# Designing a minibinder against the SPOP BACK domain

The target, a BPM/SPOP BACK domain-containing protein from bony vertebrates: MVGPAHLIGKCPQPGTRWLTTCWAAADKYALERLKVMCEDALCTSLSVENTAEILILADLHSADQLKTQAVDFINYHAAEVMETSGWKSMVASHPHLVAEAYRSLASAQCPFLGPPRKRLKQS

The starting binder, 89 residues long: NDDDEVSEEQRRKARRLLRIRIRLIESLIPTLIERRRRAGKGSKESRRLLESIMRLMAADRRAKRMLRRGRFSPRGIQRIQEIILRVLQ

Predicted structure:
């Protein structure tokens, strides 16, 4: 009875929400190849508006590569990401991820002003 | 002068760092205020949240003062970082 043509199979929402549903199903049913495909698609879909949601997703499902990419994206676009409602929601719901992203950013720029550089003068 | 050129690059980095920290602080404060409101009057969590909010507000003012004056204290920037990390614990 279940005709493949009737299974539209398409949520007309191709964005992050569809991918997160697909990812969760792949994880639940141990479909490793599909899980990797969904993770790659989420990684390429990273944007200022969705990176906080994707970071939460990556953390929830232990997707280390996706989590690293989301943190790197936040570090590169920090000022813009911190203005989004997704970031503000993540601050409220997942402060440990905010701390993780901030420590990554802070560590990359510390020591501030102090690295001893070689003093090779071309005299 | 070699010191002048390093100082100019360091000032650019300091401005970027301070702007990011200001944005982070300002994104944290409303959330902490709401959590404090929900924690219940007189609770230990409410008192800790108020202290965190006050420390963040002071750090925000200090960071904005550095940007306005164009004078960047490495210890001041480090202290702002420590305050943020402590709040995020």
């Amino acid at each position: 009875m279940v005709g493949p043509a009737h299974l539209i199979g398409k949520c007309p929402q191709p964005g992050t929400r569809w991918l997160t549903t697909c990812w969760a199903a792949a994880d639940k049913y141990a479909l490793e190849r599909l899980k990797v495909m969904c993770e790659d698609a989420l990684c390429t879909s990273l944007s200022v508006e969705n990176t906080a949601e994707i970071l939460i997703l990556a953390d929830l499902h232990s997707a280390d590569q996706l989590k690293t990419q989301a943190v790197d994206f936040i570090n590169y676009h920090a000022a813009e990401v911190m203005e989004t409602s997704g970031w503000k929601s993540m601050v409220a719901s997942h402060p440990h991820l905010v701390a993780e992203a901030y420590r990554s950013l802070a560590s990359a720029q510390c020591p501030f002003l102090g690295p001893p550089r070689k003093r090779l003068k071309q005299s | 002068n070699d010191d002048d050129e390093v100082s100019e690059e360091q000032r650019r980095k300091a401005r970027r760092l301070l702007r990011i920290r200001i944005r982070l602080i300002e994104s944290l404060i409303p959330t902490l205020i709401e959590r404090r409101r929900r924690a219940g009057k007189g609770s230990k969590e409410s008192r800790r949240l108020l202290e965190s909010i006050m420390r963040l507000m002071a750090a925000d003012r200090r960071a904005k003062r550095m940007l306005r004056r164009g004078r960047f204290s490495p210890r001041g920037i480090q202290r702002i970082q420590e305050i943020i990390l402590r709040v995020l614990q």

The site is a largely hydrophobic, helical surface running from target Ala78 through Met82 and Val91 to Tyr102, with a loop beyond it carrying Phe112. The binder meets it with helices 1 and 3.

Every structure and outcome here is predicted, with no binding measurements involved. Each mutant is built on the best design so far, the incumbent, and compared with it.

## The Phe112 loop and the Glu83 salt bridge

Binder Pro74, in helix 3, rests against target Phe112. What does P74V do?

Result: The modelled interaction is about the same, and the starting design stays. Valine touches target Leu113 instead, while binder Ala14 leaves Phe112 and binder Arg23 leaves target Met82. These particular contacts seem to matter little here.

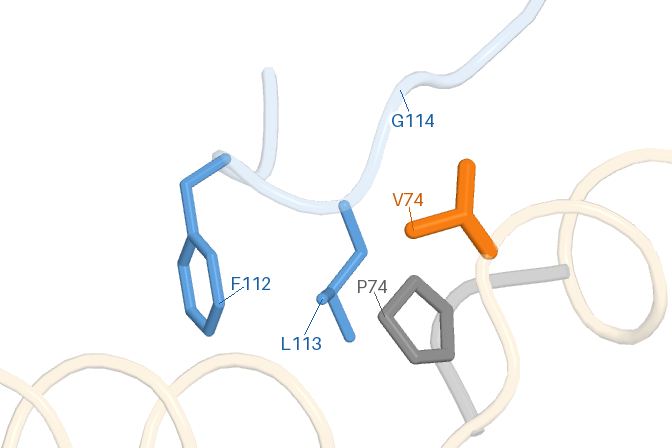
P74V near target Phe112 and Leu113, with the old side chain in gray, the new one in orange and target residues in blue. Throughout, dashed lines are the polar contacts of just the one model drawn; the discussion ignores those that don't recur across predictions.

Binder Arg23, in helix 1, lies against target Ala79 and Met82 and forms a salt bridge with Glu83. How does the uncharged R23Q fare?

Result: There is no real change in the modelled interaction, and the substitution is dropped. The mutant cannot be placed reliably on the target, so its contacts are unknown.

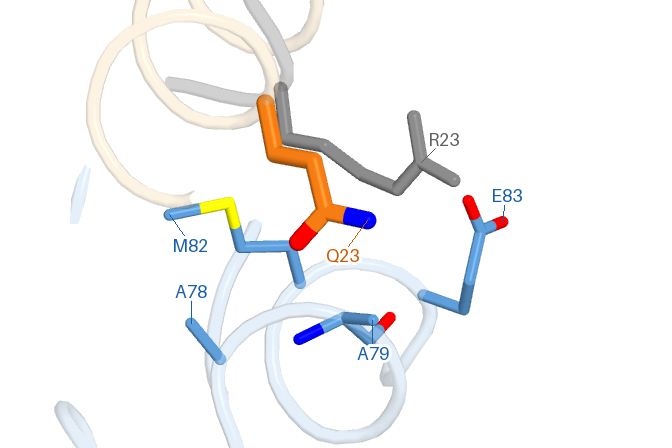
R23Q beside target Ala79, Met82 and Glu83.

Binder Gln10, early in helix 1, only grazes target Phe112. What comes of Q10V?

Result: The modelled interaction holds level, so the incumbent stays. Valine packs against Phe112 and binder Ile20 reaches target Met82, but binder Leu17 loses target Gln109. The gains and loss may cancel.

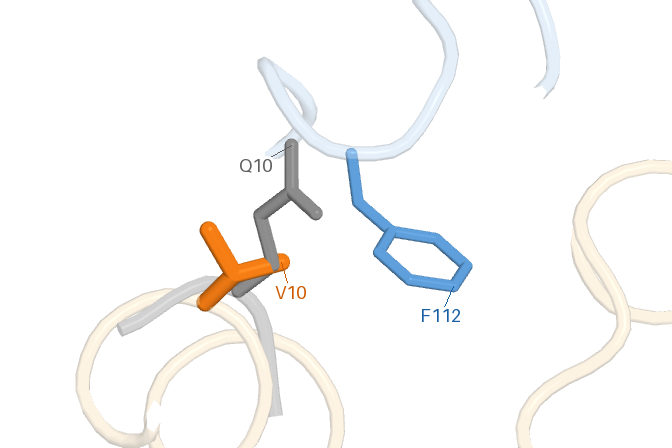
Q10V at target Phe112, with the old binder laid onto the new pose.

## Helix 1 over Val91 and Ala92

Binder Ser27 hydrogen-bonds to target Trp87. What happens with S27I?

Result: The modelled interaction gets much stronger, and this mutant becomes the incumbent. Isoleucine gives up the hydrogen bond and packs against target Met82 and Val91. Its neighbors adjust: binder Ile20 gains Met82, Leu24 trades target Trp87 for Val98, Thr31 leaves Val91, and Arg23 leaves target Ala79 and sits near the like-charged Lys88. Covering this greasy patch is probably worth more than a hydrogen bond that water could also supply.

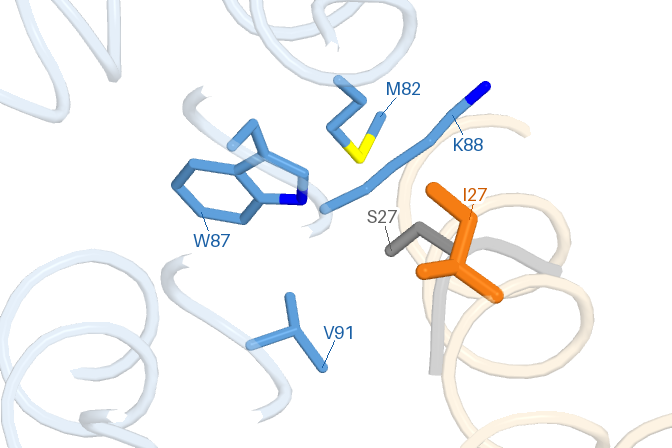
S27I among target Met82, Trp87, Lys88 and Val91.

One turn along, binder Thr31 touches target Ala92. What is the effect of T31G?

Result: A weaker modelled interaction rules it out. Glycine makes no lasting contact and the binder shifts. Binder Arg35 loses its hydrogen bond to the Ala92 backbone, while Arg16 gains one to the backbone of target Tyr76. Lost packing and a floppier helix could both contribute.

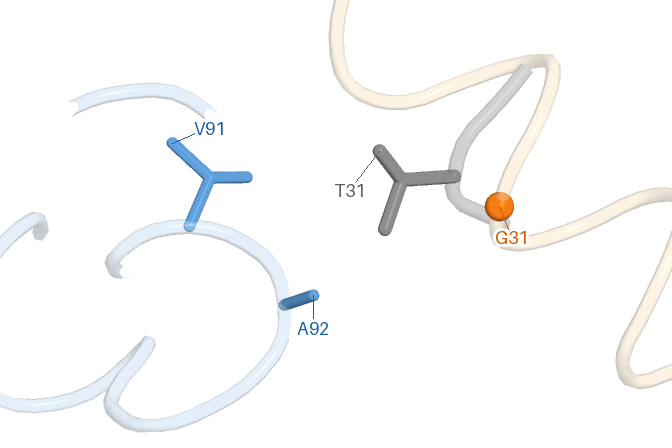
T31G next to target Val91 and Ala92.

## Helix 3 at Pro95, Val98 and Ala99

Binder Leu88 nestles against target Pro95, Val98 and Ala99. What follows from shortening it with L88A?

Result: The modelled interaction gets far weaker, and no dependable pose emerges. Alanine is presumably too short to cover this hydrophobic patch.

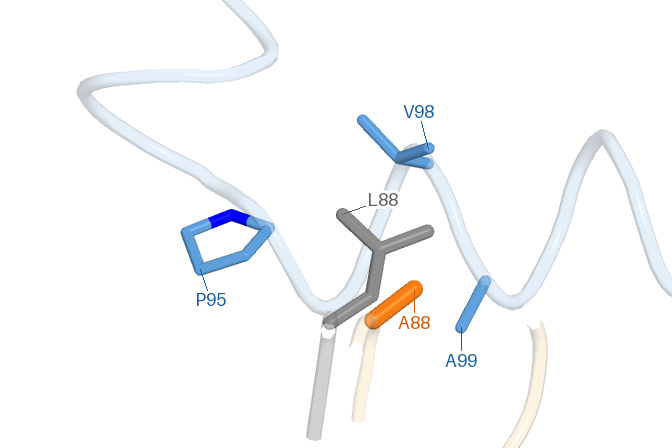
L88A facing target Pro95, Val98 and Ala99.

L88I puts a side chain of the same size, branched differently, where leucine meets those residues. How does it compare?

Result: Here too the modelled interaction weakens sharply, so leucine stays. Isoleucine keeps Val98 and Ala99 but misses Pro95, and a new hydrogen bond from binder Arg16 to the target Tyr76 backbone does not compensate. Shape appears to matter as well as greasiness.

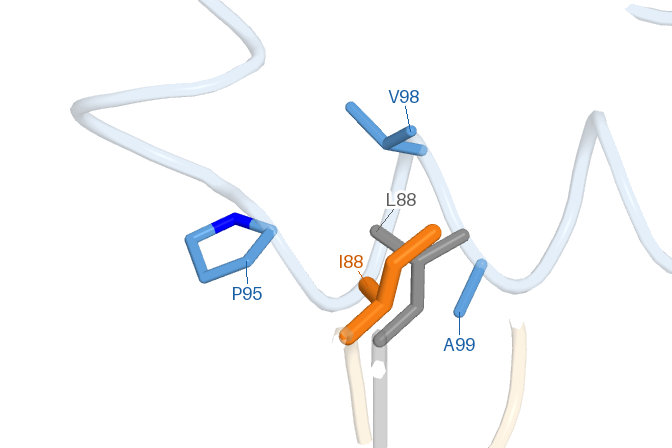
L88I against target Pro95, Val98 and Ala99.

## Along the face of helix 1

In the incumbent carrying Ile27, binder Arg23 touches target Met82, pairs with Glu83 and lies near Lys88. What does R23Q do in this setting?

Result: This time the modelled interaction is much weaker, and the pose is again uncertain. Glutamine cannot form the salt bridge, a loss that may show only once the rest of the interface fits well. A substitution that is neutral in one design can be costly in the next.

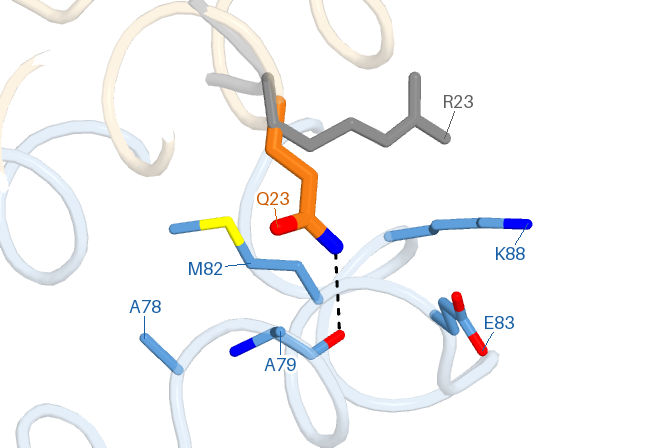
R23Q near target Met82, Glu83 and Lys88.

Binder Leu28 leans on target Val91. How does L28G turn out?

Result: The modelled interaction weakens greatly, leaving no trustworthy pose. Glycine likely uncovers Val91 and may also loosen the helix.

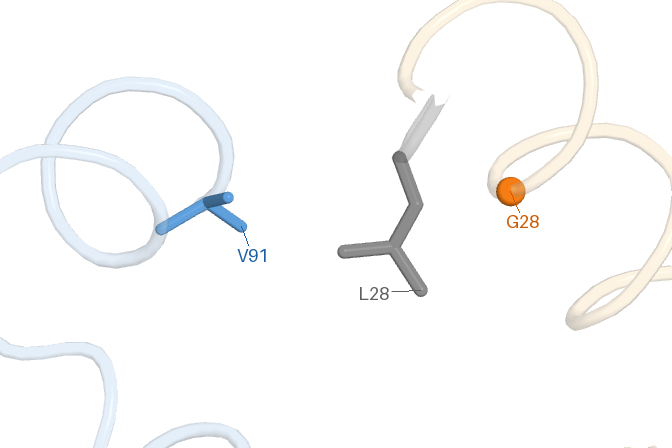
L28G opposite target Val91.

Binder Arg35 donates a hydrogen bond to the backbone of target Ala92. What about reversing its charge with R35E?

Result: The modelled interaction gets weaker, and arginine is kept. Glutamate only brushes Ala92, while binder Arg16 finds a hydrogen bond to target Gln109. A negative side chain probably suits the backbone carbonyls at this helix end poorly.

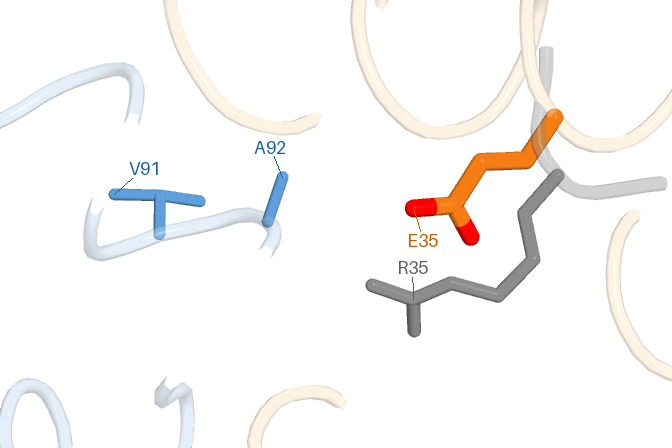
R35E near target Val91 and Ala92.

R23Y puts an aromatic ring where binder Arg23 meets target Met82 and Glu83. What is the outcome?

Result: The modelled interaction is far weaker, with no reliable placement. Tyrosine and glutamine both remove the like-charge pairing with Lys88, yet both lose to this incumbent, suggesting that the bridge to Glu83 counts for more.

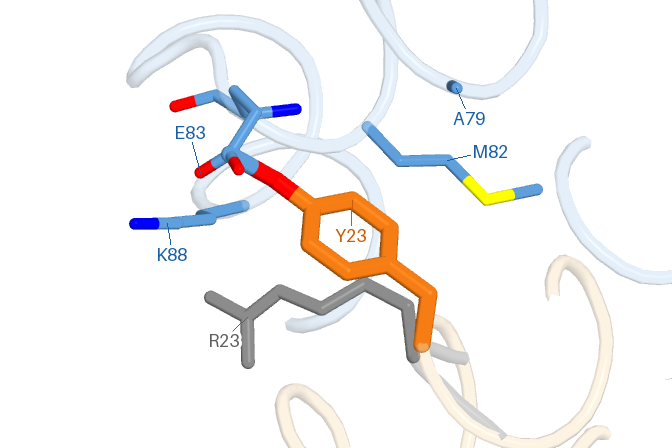
R23Y beside target Met82, Glu83 and Lys88.

Binder Leu24 sits mid-interface against target Val98 and Tyr102. Where does L24N lead?

Result: It leads to a much weaker modelled interaction and an unresolved pose. Asparagine is near leucine in size, but burying its polar amide among hydrophobic side chains is probably expensive.

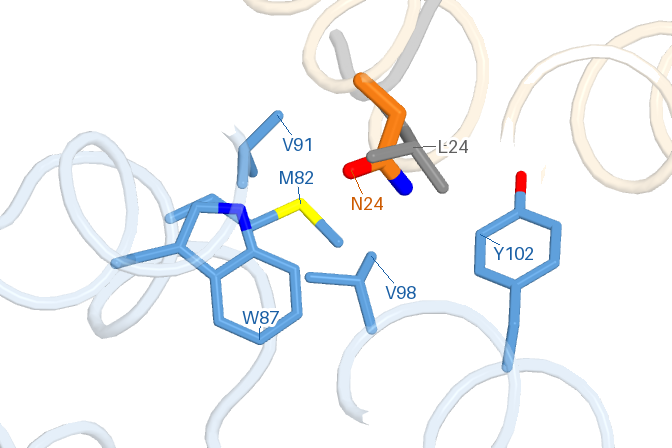
L24N surrounded by target Met82, Val91, Val98 and Tyr102.

## Helix 3 along Ala99 and Tyr102

Binder Leu85 contacts target Ala99. What does the bulkier L85W bring?

Result: The modelled interaction weakens, and the incumbent stands. Tryptophan keeps Ala99 and adds target Arg103, so the contacts alone do not explain the loss.

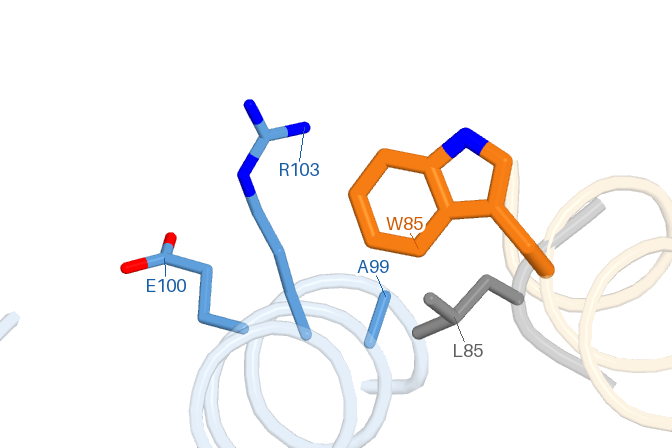
L85W by target Ala99 and Arg103.

L88F places a ring where binder Leu88 meets target Pro95, Val98 and Ala99. How does that go?

Result: The modelled interaction gets far weaker, and the binder has no clear position. With smaller, rebranched and larger side chains all losing heavily, this spot appears closely matched to leucine.

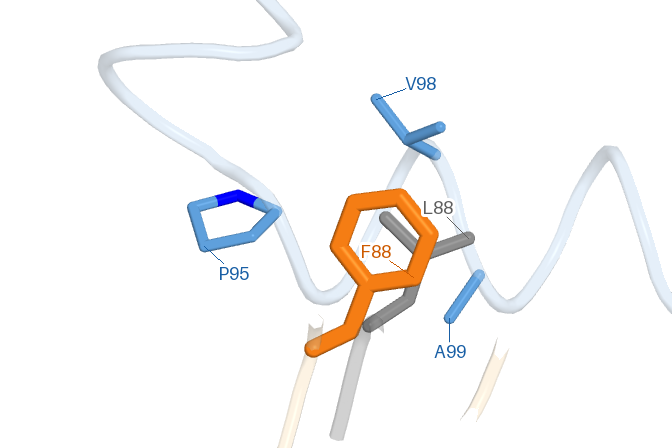
L88F at target Pro95, Val98 and Ala99.

Binder Gln81 makes only glancing contact with target Tyr102, Arg103 and Ala106. What changes with Q81N, one methylene shorter?

Result: The modelled interaction becomes much stronger, and the mutant takes over as incumbent. Asparagine both hydrogen-bonds to Tyr102 and packs against it, probably because the shorter chain holds its amide at a suitable distance. The gain comes even though binder Leu24 loses target Val98 and binder Arg35 loses its bond to the Ala92 backbone.

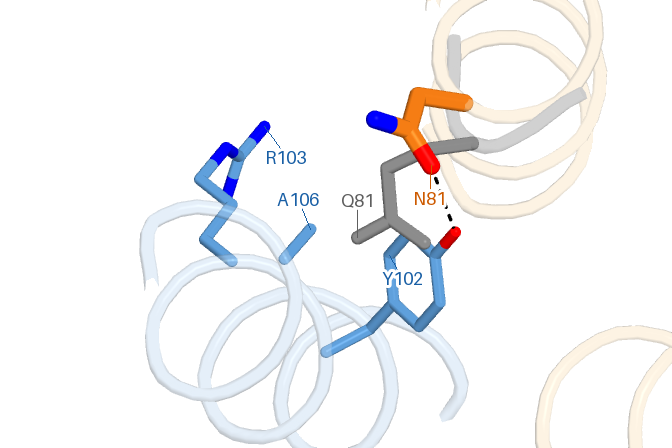
Q81N beside target Tyr102, Arg103 and Ala106.

## The start of helix 1

Binder Val6 has no consistent contact with the target. What does V6L do?

Result: The modelled interaction is much weaker, so valine stays. Leucine and binder Pro74 both pack against target Phe112, while binder Arg16 loses a hydrogen bond to the backbone of target Asn75. Engaging the loop may pull the binder from a better fit elsewhere, though the contacts do not settle this.

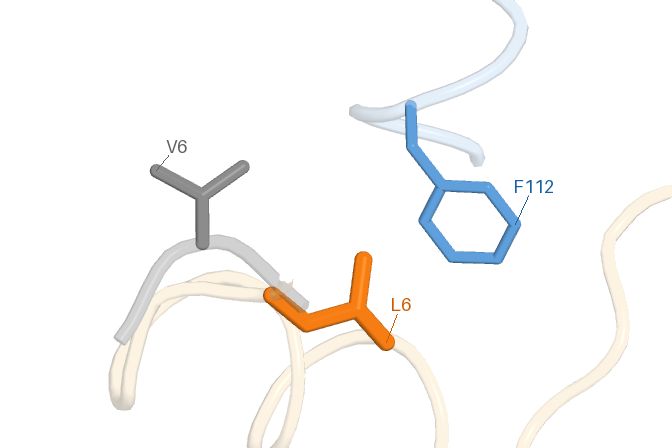
V6L near target Phe112.

## What this target wants

The best design carries S27I+Q81N. Its modelled interaction is much stronger than that of the starting binder, and its interface is predicted with confidence.

Its sequence: NDDDEVSEEQRRKARRLLRIRIRLIEILIPTLIERRRRAGKGSKESRRLLESIMRLMAADRRAKRMLRRGRFSPRGIQRINEIILRVLQ

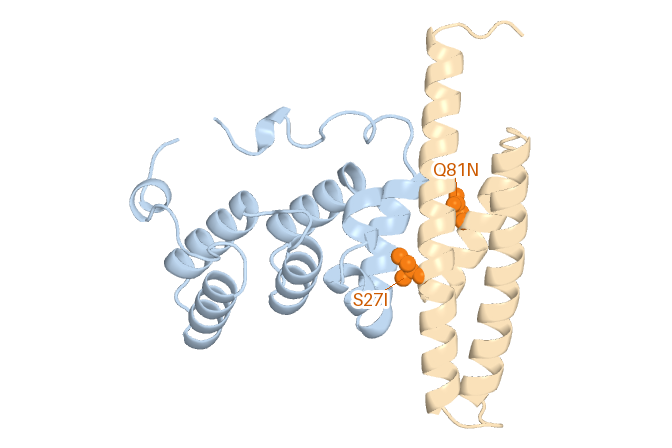
The final complex, with the target in pale blue, the binder in pale orange and the side chains changed by S27I+Q81N as orange spheres.

The predictions favor a continuous hydrophobic face on helix 1. Binder Leu24, Ile27 and Leu28 cover target Met82, Val91 and Tyr102, with Thr31 reaching Ala92. Binder Leu17 and Ile20, never varied here, extend that face to target Leu105 and Ala78. On helix 3, the predictions favor leucine at 88, fitted against target Pro95, Val98 and Ala99, and leucine over tryptophan at 85.

The favored polar residues have specific partners. The short amide of binder Asn81 joins Arg21 in hydrogen-bonding to target Tyr102. Binder Arg23 pairs with target Glu83, and Arg16 reaches the backbone of Asn75 and Tyr76.

The predictions argue against small polar side chains at binder positions 24 and 27, glycine at 28 or 31, glutamate at 35, losing the charge at 23 and reshaping Leu88. Extra packing on the target's Phe112 loop brings no predicted gain in the mutants tried. What pays in these models is a close fit to the helical surface from Met82 to Tyr102.